# Side-chain changes in a minibinder against a YdhG-like protein

The binder covers a surface of an alphaproteobacterial YdhG-like domain-containing protein where strand, helix and loop residues form a patch of aromatic and methionine side chains, bordered by polar groups and lysines. All structures and binding outcomes here are computed predictions, and none is measured.

Target sequence: MSDAFAPVFTALRAMMLDQASGMTVTQDAPGHLVMKTPWNEPGKQEPAWFGMVQIKKAYVSCHLMPLYALPALLADASPALLKRMQGKSCFNFKKDEPDLFAELATLTHRCAKAYASPTDATPH

Starting minibinder of 70 residues: MLTRERRRRYIREAERLFPDVPPRLRRELIEVALSGNEEAYERVRAELERGESYNAAFKFEFFVDDVRDE

Computed backbone of the complex, before any changes:
């Protein structure tokens, strides 16, 4: 585990907790944060996963589930932020990137608004 | 190189993440994650999304990312 990843995780964890306060923290351990919705998916007895921040071998990952379901949330994302994407919902960082983290904070807030209720989370 | 110990760990993780998924599909998603086959990945992802939920499809993306990191 790289020494540089702990400060990155700490910054992203704080950002997630701050921007998604309406979500429930279900796991919070060194290098691992999971937040879920306060509602259950329609027809399920399980909350939806909202997001996570995790120290990985080669980077720190930040996952935002709403981007997976509602890709239009990325319409205003900068090319630099998109360059950090892997898959449909994950951003990977190897070092402190305060400008990108600020942009990600705005995106996380939009994600939390979009996931305020299960009706808002269902794509058309 | 995939060891038997790593494979068992992924099986246990998949059982924890996908408790409602039939055992045959759980085994398939592990094999797909290990293969690196993007067509198979998208097929399984879409099946989870349609047959289960966006939550299940999201967990699969996370699982695959975790396997590929190792």
């Amino acid at each position: 585990m790289s020494d540089a990843f702990a400060p990155v995780f700490t910054a992203l964890r704080a950002m997630m907790l701050d921007q998604a306060s309406g979500m429930t923290v279900t796991q919070d351990a060194p290098g691992h944060l999971v937040m879920k919705t306060p509602w259950n998916e329609p027809g399920k007895q399980e909350p939806a996963w909202f997001g996570m921040v995790q120290i990985k071998k080669a980077y720190v990952s930040c996952h935002l589930m709403p981007l997976y379901a509602l890709p239009a949330l990325l319409a205003d994302a900068s090319p630099a932020l998109l360059k950090r994407m892997q898959g449909k919902s994950c951003f990977n960082f190897k070092k402190d990137e305060p400008d990108l983290f600020a942009e990600l904070a705005t995106l996380t807030h939009r994600c939390a608004k979009a996931y305020a209720s299960p009706t808002d989370a269902t794509p058309h | 190189m995939l060891t038997r110990e790593r494979r068992r760990r992924y099986i246990r993780e998949a059982e924890r993440l996908f408790p409602d998924v039939p055992p045959r599909l759980r085994r398939e998603l592990i094999e797909v994650a290990l293969s690196g086959n993007e067509e198979a990945y998208e097929r399984v992802r879409a099946e989870l999304e349609r047959g289960e939920s966006y939550n299940a499809a999201f967990k699969f993306e996370f699982f695959v990312d975790d396997v590929r990191d190792e």

The starting design touches the target mainly through its fourth helix. Each mutant is made from, and compared with, the parent sequence, meaning the best design so far. Changes are always in the binder, and target residues are identified as such.

## F62I

F62, in helix 4, rests against target M52 and Q54. In the F62I mutant, the predicted interaction with the target is strengthened. Isoleucine keeps target M52 and trades target Q54 for W49 and H63, suggesting that a compact, branched side chain fits this largely nonpolar patch better. F62I is carried forward.

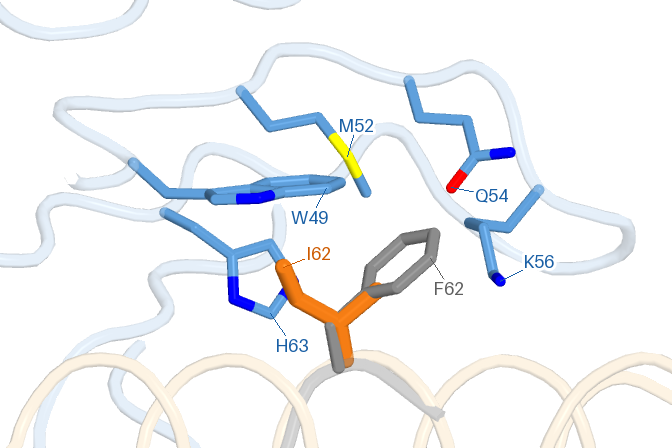
F62I beside target W49, M52, Q54 and H63, with the old side chain gray, the new one orange and target residues blue. Only one of the repeated predictions is pictured each time, with dashes for its possible hydrogen bonds; the discussion ignores those that don't recur across predictions.

## I62L

I62 lies against target W49, M52 and H63. Relative to the parent sequence, I62L is predicted to bind worse. No reliable bound arrangement emerges, but since the two residues are isomers, shape probably matters here beyond hydrophobicity. Isoleucine stays.

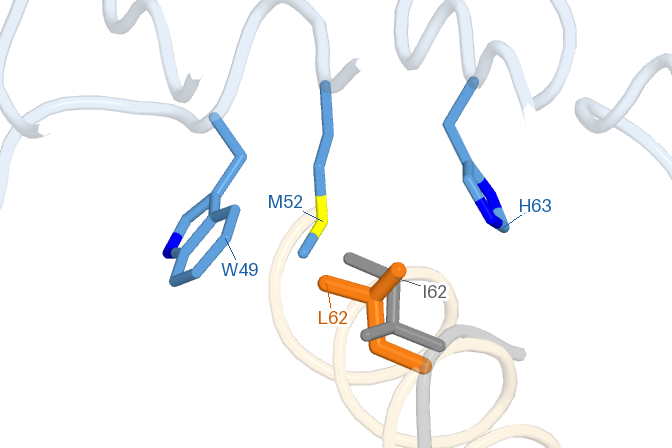
The I62L site with target W49, M52 and H63.

## E42D+D66L+E70K

E42 in helix 3 makes no lasting target contact, D66 in helix 4 forms a salt bridge with target K56, and the terminal E70 grazes target K57. For binding, E42D+D66L+E70K is predicted to be harmful and is dropped. The mutant's placement is uncertain. Removing acids and adding a positive charge near target lysines may be responsible, although no change is isolated.

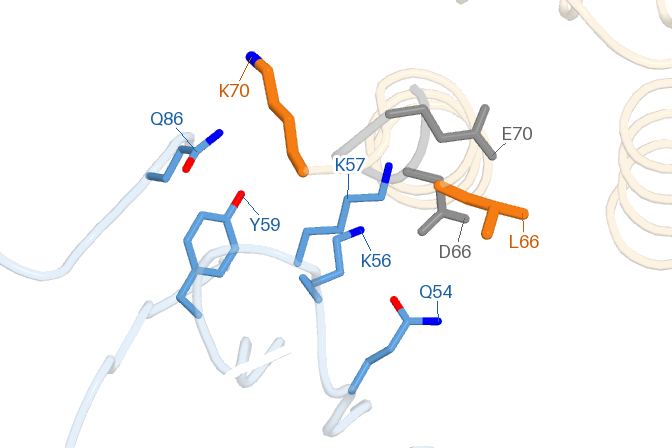
The D66L and E70K sites with target K56, K57 and Y59.

## D65E

D65, in helix 4, pairs with the charge of target K56 and hydrogen-bonds to target Y59. As modelled, D65E looks like neither a better nor a worse binder than the parent sequence. The longer acid bonds to target H63 instead, perhaps an even exchange of polar contacts. The parent keeps D65.

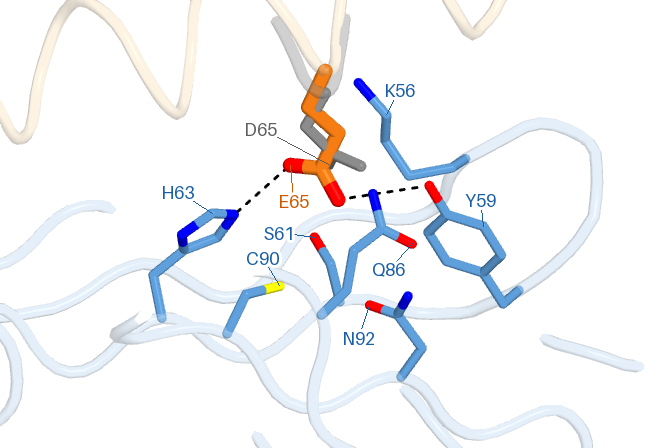
D65E with target K56, Y59 and H63.

## Y54L+N55Q+A57G

Early in helix 4, Y54 touches target Y68, A69 and P123, and A57 touches target Y68. N55 contacts target E41 and A48 and bonds to the backbone of target W49. Predicted binding under Y54L+N55Q+A57G is greatly improved, and this mutant becomes the parent sequence.

L54 retains target Y68 and A69, while Q55 keeps the backbone bond and adds packing against target W49 and M65. G57 hardly reaches target Y68, which now gains a hydrogen bond and packing from binder E49. Smaller residues at 54 and 57 may let the binder settle around that tyrosine, outweighing a lost salt bridge between binder K59 and target E46. The credit cannot be divided among the changes.

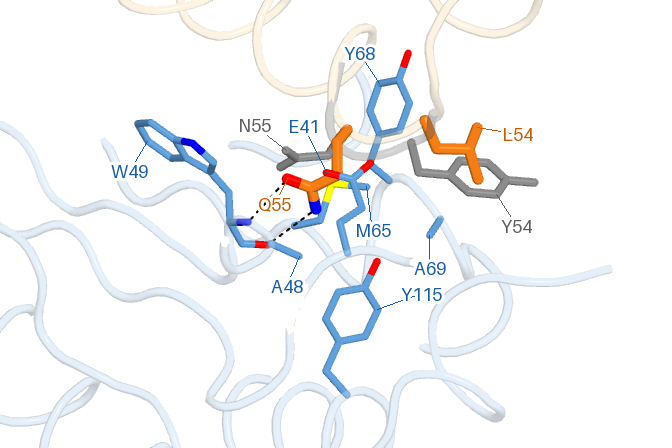
N55Q and Y54L with target E41, W49, M65, Y68 and A69.

## L54I+I62R+D65Q

L54 sits on target Y68 and A69, I62 sits on target W49, M52 and H63, and D65 bonds to target K56, Y59 and Q86. L54I+I62R+D65Q yields a binder expected to grip the target far less firmly, and it is not kept. I54 adds target M65, but R62 loses target W49, and Q65 merely rests against target Q86 and C90. A charge on the nonpolar patch and the missing salt bridge are both plausible costs.

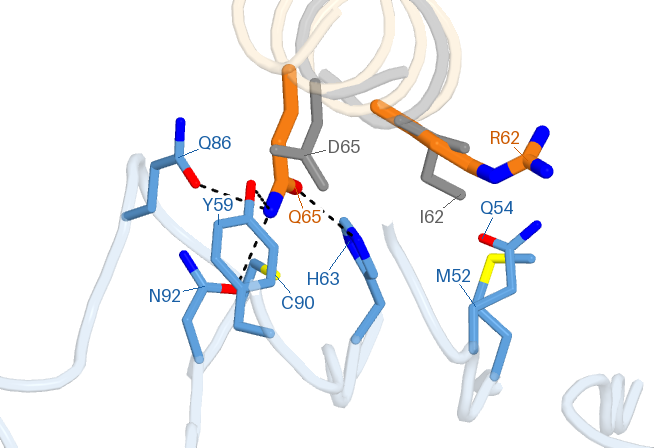
D65Q and I62R with target M52, H63, Q86 and C90.

## F58S+D66S+E70L

F58, in helix 4, nestles among target W49, H63, L64, M65, Y68 and S89. D66 pairs with target K56, and E70 brushes target K57. In the F58S+D66S+E70L mutant, the computed interaction is greatly weakened, so the parent stands. S58 reaches only target M65 and Y68, S66 cannot form the salt bridge, and L70 remains peripheral. Vacating the ring's pocket probably compounds the loss of the charge pair.

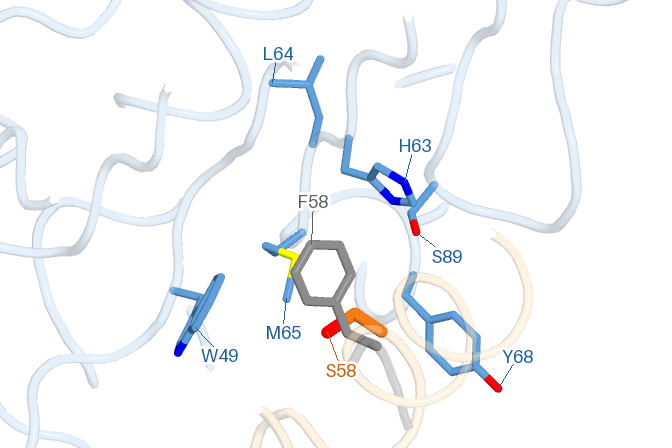
F58S with target W49, H63, L64, M65, Y68 and S89.

## R16Q+I62L+D69G

R16 in helix 1 skims target Q27 and W49, I62 contacts target W49, M52 and H63, and D69, late in helix 4, lies along target K56 and K57. Relative to the parent sequence, R16Q+I62L+D69G is predicted to bind worse and is set aside. Q16 has no stable partner, L62 loses target M52, and G69 has only a backbone bond with target K57. This agrees with the earlier leucine result, though the other changes may contribute.

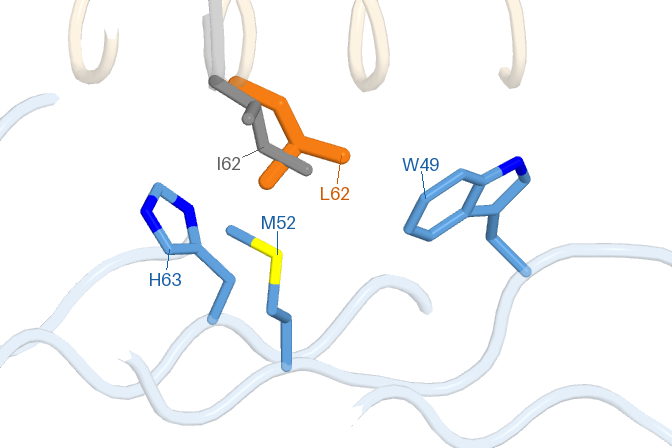
I62L with target W49, M52 and H63.

## E61H

E61, in helix 4, touches target Y68, G87 and K88 and hydrogen-bonds to the target loop at K88 and S89. For binding, E61H is predicted to be harmful. Histidine makes only glancing contact with target H63, Q86, G87 and C90, so in this background it apparently gives up the loop bonds for little return. The parent keeps E61.

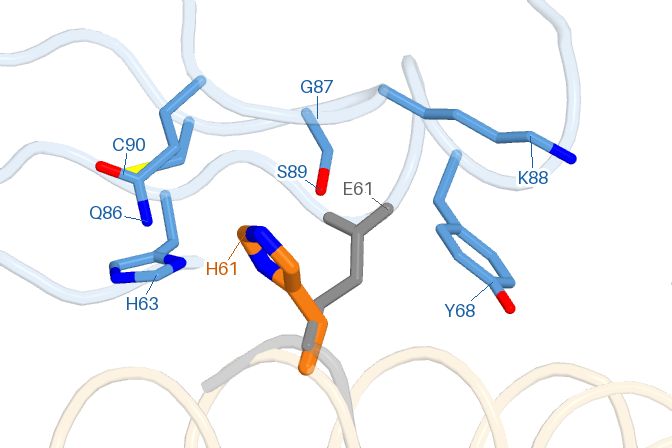
E61H with target H63, Q86, K88, S89 and C90.

## L54I+Q55K+F58A

L54 touches target Y68 and A69, Q55 spans target E41, A48, W49 and M65, and F58 fills the pocket between target W49 and Y68. The modelled L54I+Q55K+F58A mutant looks like a much worse binder than the parent sequence, which stays. I54 adds target P123, and K55 gains a salt bridge with target E41 but leaves target W49 and M65. A58 retains only target M65 and Y68. The new charge pair seems unable to repay so much lost packing.

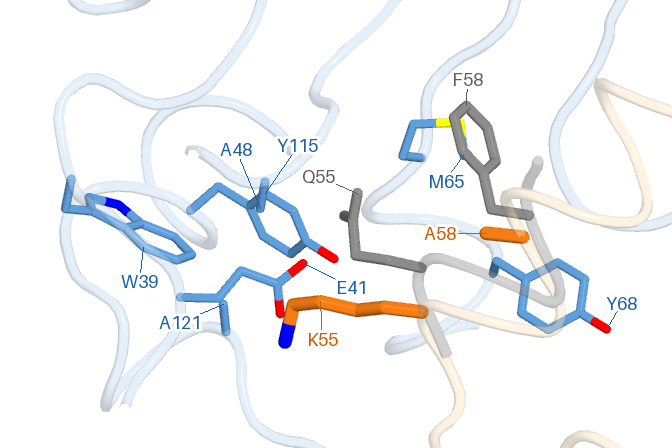
Q55K and F58A with target E41, A48, M65 and Y68.

## R45M+K59W+D65W

R45 in helix 3 hydrogen-bonds to target Y68, K59 in helix 4 leans on target W49, and D65 bonds to target K56, Y59 and Q86. Predicted binding under R45M+K59W+D65W is severely impaired, and the changes are discarded. M45 and W59 keep their packing partners, but W65 touches only target Q86, and binder I62 loses target W49. Lost polar bonds and added bulk could both unsettle the helix.

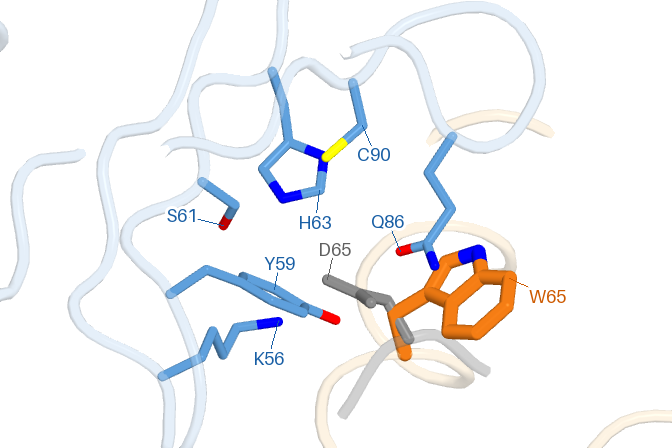
D65W with target K56, Y59, H63 and Q86.

## R45V+E61Q+E70V

R45 bonds to target Y68 near the like charge of target K88, E61 holds the target loop at K88 and S89, and E70 grazes target K57. R45V+E61Q+E70V yields a binder expected to grip about as firmly as the parent sequence, which is retained. Both valines make only faint contact, while Q61 still bonds to target K88 and S89. Hydrogen bonding may therefore matter more than charge at this loop.

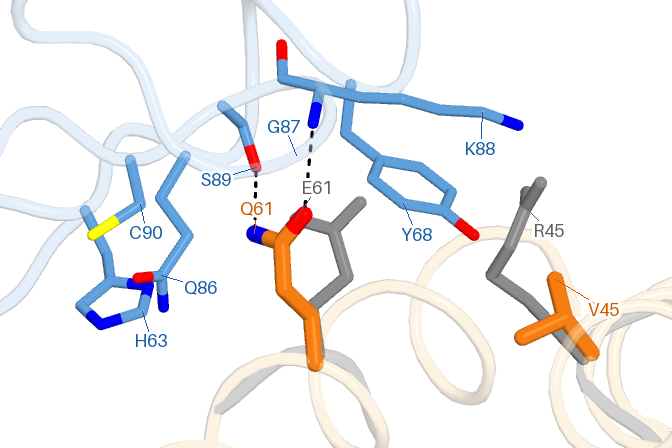
E61Q and R45V with target Y68, K88 and S89.

## F58V+K59V+D66K

F58 occupies its pocket, K59 rests on target W49, and D66 pairs with target K56. In the F58V+K59V+D66K mutant, the predicted interaction is greatly weakened, and nothing is carried forward. There is no dependable model of its contacts. An underfilled pocket and repulsion between binder K66 and target K56 are reasonable suspects.

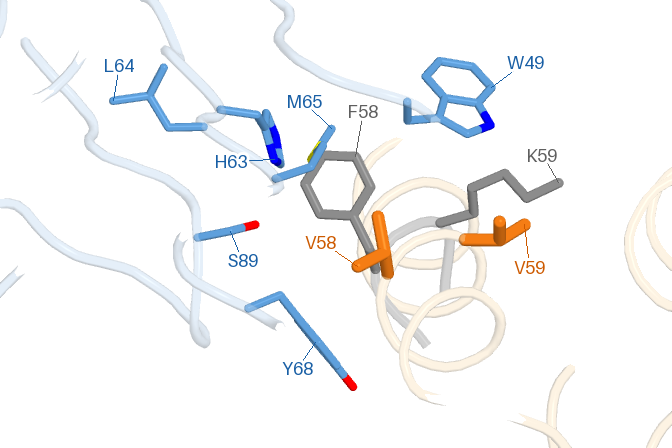
The F58V and K59V sites with target W49, H63, M65 and Y68.

## Y10K+R45M+L54P

Y10 in helix 1 has no persistent target contact, R45 bonds to target Y68, and L54 touches target Y68 and A69. Relative to the parent sequence, Y10K+R45M+L54P is expected to bind worse and is not adopted. K10 stays off the interface, M45 loses the hydrogen bond, and P54 adds target M65. These contacts do not clearly explain the result, as the R45 bond is also absent from the neutral mutant containing R45V.

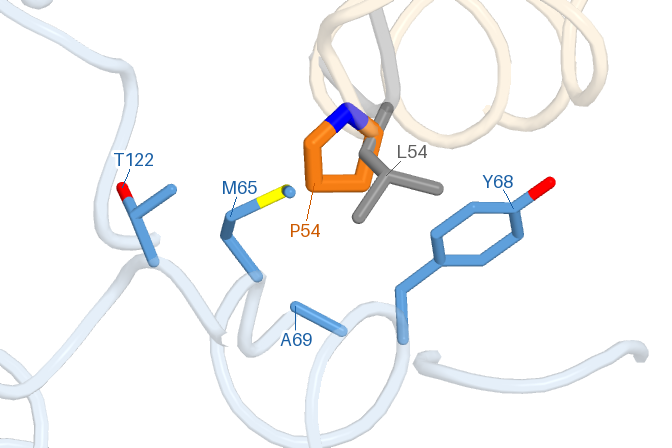
L54P with target M65, Y68 and A69.

## D65E in the Y54L+N55Q+A57G background

In this parent, D65 forms a salt bridge and a backbone bond with target K56 and hydrogen-bonds to target Y59 and Q86. Predicted binding under D65E is essentially preserved. E65 lies along target K56 and Y59 and bonds to target Y59 and H63, again suggesting a balanced trade. The parent is unchanged.

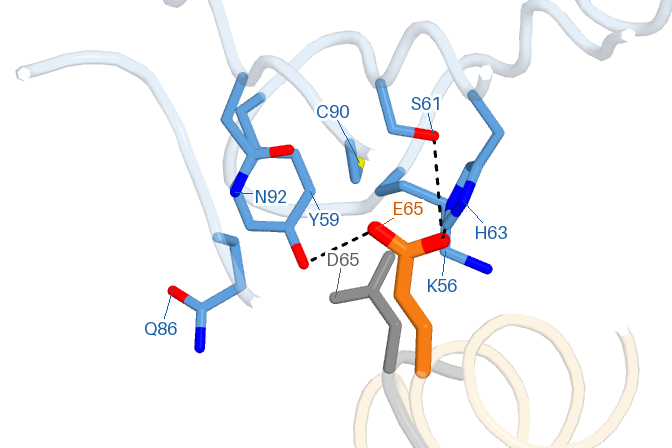
D65E with target K56, Y59, H63 and Q86.

## R45V+F58Y+E61T

R45 bonds to target Y68, F58 sits in its pocket, and E61 bonds to target K88 and S89. As modelled, R45V+F58Y+E61T looks like a far worse binder than the parent sequence and is dropped. V45 and T61 scarcely reach target Y68, and Y58 keeps target W49, M65 and Y68 but loses target H63, L64 and S89. The added hydroxyl may fit the pocket poorly, and threonine is probably too short to reach the loop.

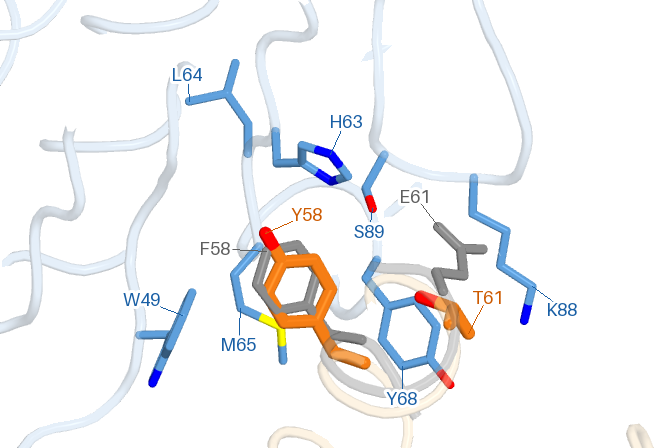
F58Y and E61T with target W49, H63, Y68, K88 and S89.

## E49D+E61H+D65E

E49 in helix 3 bonds to target Y68, E61 to target K88 and S89, and D65 to target K56, Y59 and Q86. Predicted binding under E49D+E61H+D65E is improved, and all three changes are kept.

D49 maintains the contacts with target Y68. H61 now packs against target H63, Q86 and C90, E65 hydrogen-bonds to target Y59, S61 and H63, and binder D69 gains a salt bridge with target K56. Alone, E61H is predicted to be harmful and D65E neutral. The two residues, a helical turn apart, may support each other around target H63, although a contribution from E49D cannot be excluded.

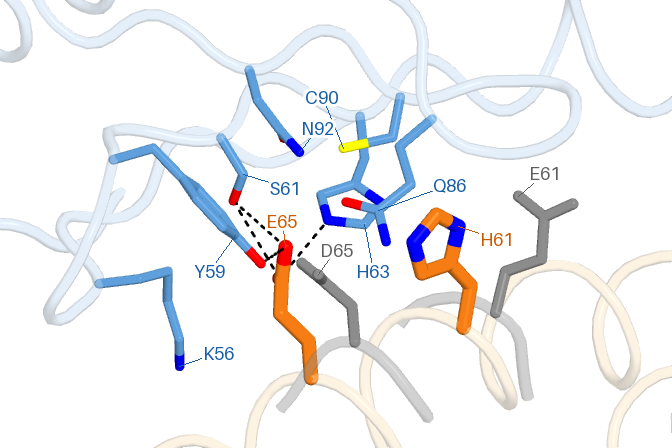
D65E and E61H with target K56, Y59, S61, H63, Q86 and C90.

## The resulting design and what the predictions favor

The best design carries E49D+Y54L+N55Q+A57G+E61H+F62I+D65E and is predicted to bind far better than the starting design, with a confidently modelled interface.

Final sequence: MLTRERRRRYIREAERLFPDVPPRLRRELIEVALSGNEEAYERVRAELDRGESLQAGFKFHIFVEDVRDE

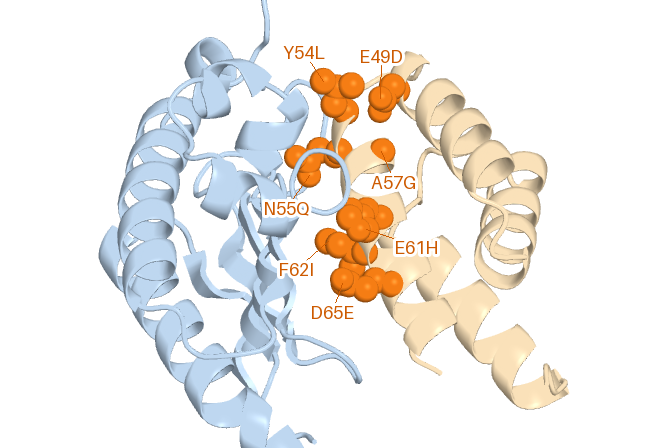
The whole final complex, with the target pale blue, the binder pale orange and side chains that differ from the start as orange spheres.

The predictions favor a closely fitted nonpolar center on binder helix 4. Phenylalanine at 58 fills the pocket lined by target W49, H63, M65 and Y68, and every mutant replacing it fares far worse, though always with other changes present. At 62, isoleucine is preferred over phenylalanine and leucine. Leucine, glutamine and glycine at 54, 55 and 57 are favored as a set, with an acid at 49 bonding to target Y68.

Around this center, the predictions favor acids at binder positions 65, 66 and 69, facing target K56, K57 and Y59. Position 61 can carry glutamate or glutamine to bond with the target loop at K88 and S89, whereas histidine is favored only in the company of D49 and E65. Positions 45 and 70 appear more tolerant. The changes to avoid, judging mostly from combined mutants, are small residues or tyrosine at 58, leucine or arginine at 62, and neutral or positive replacements for the acids at 65, 66 and 69.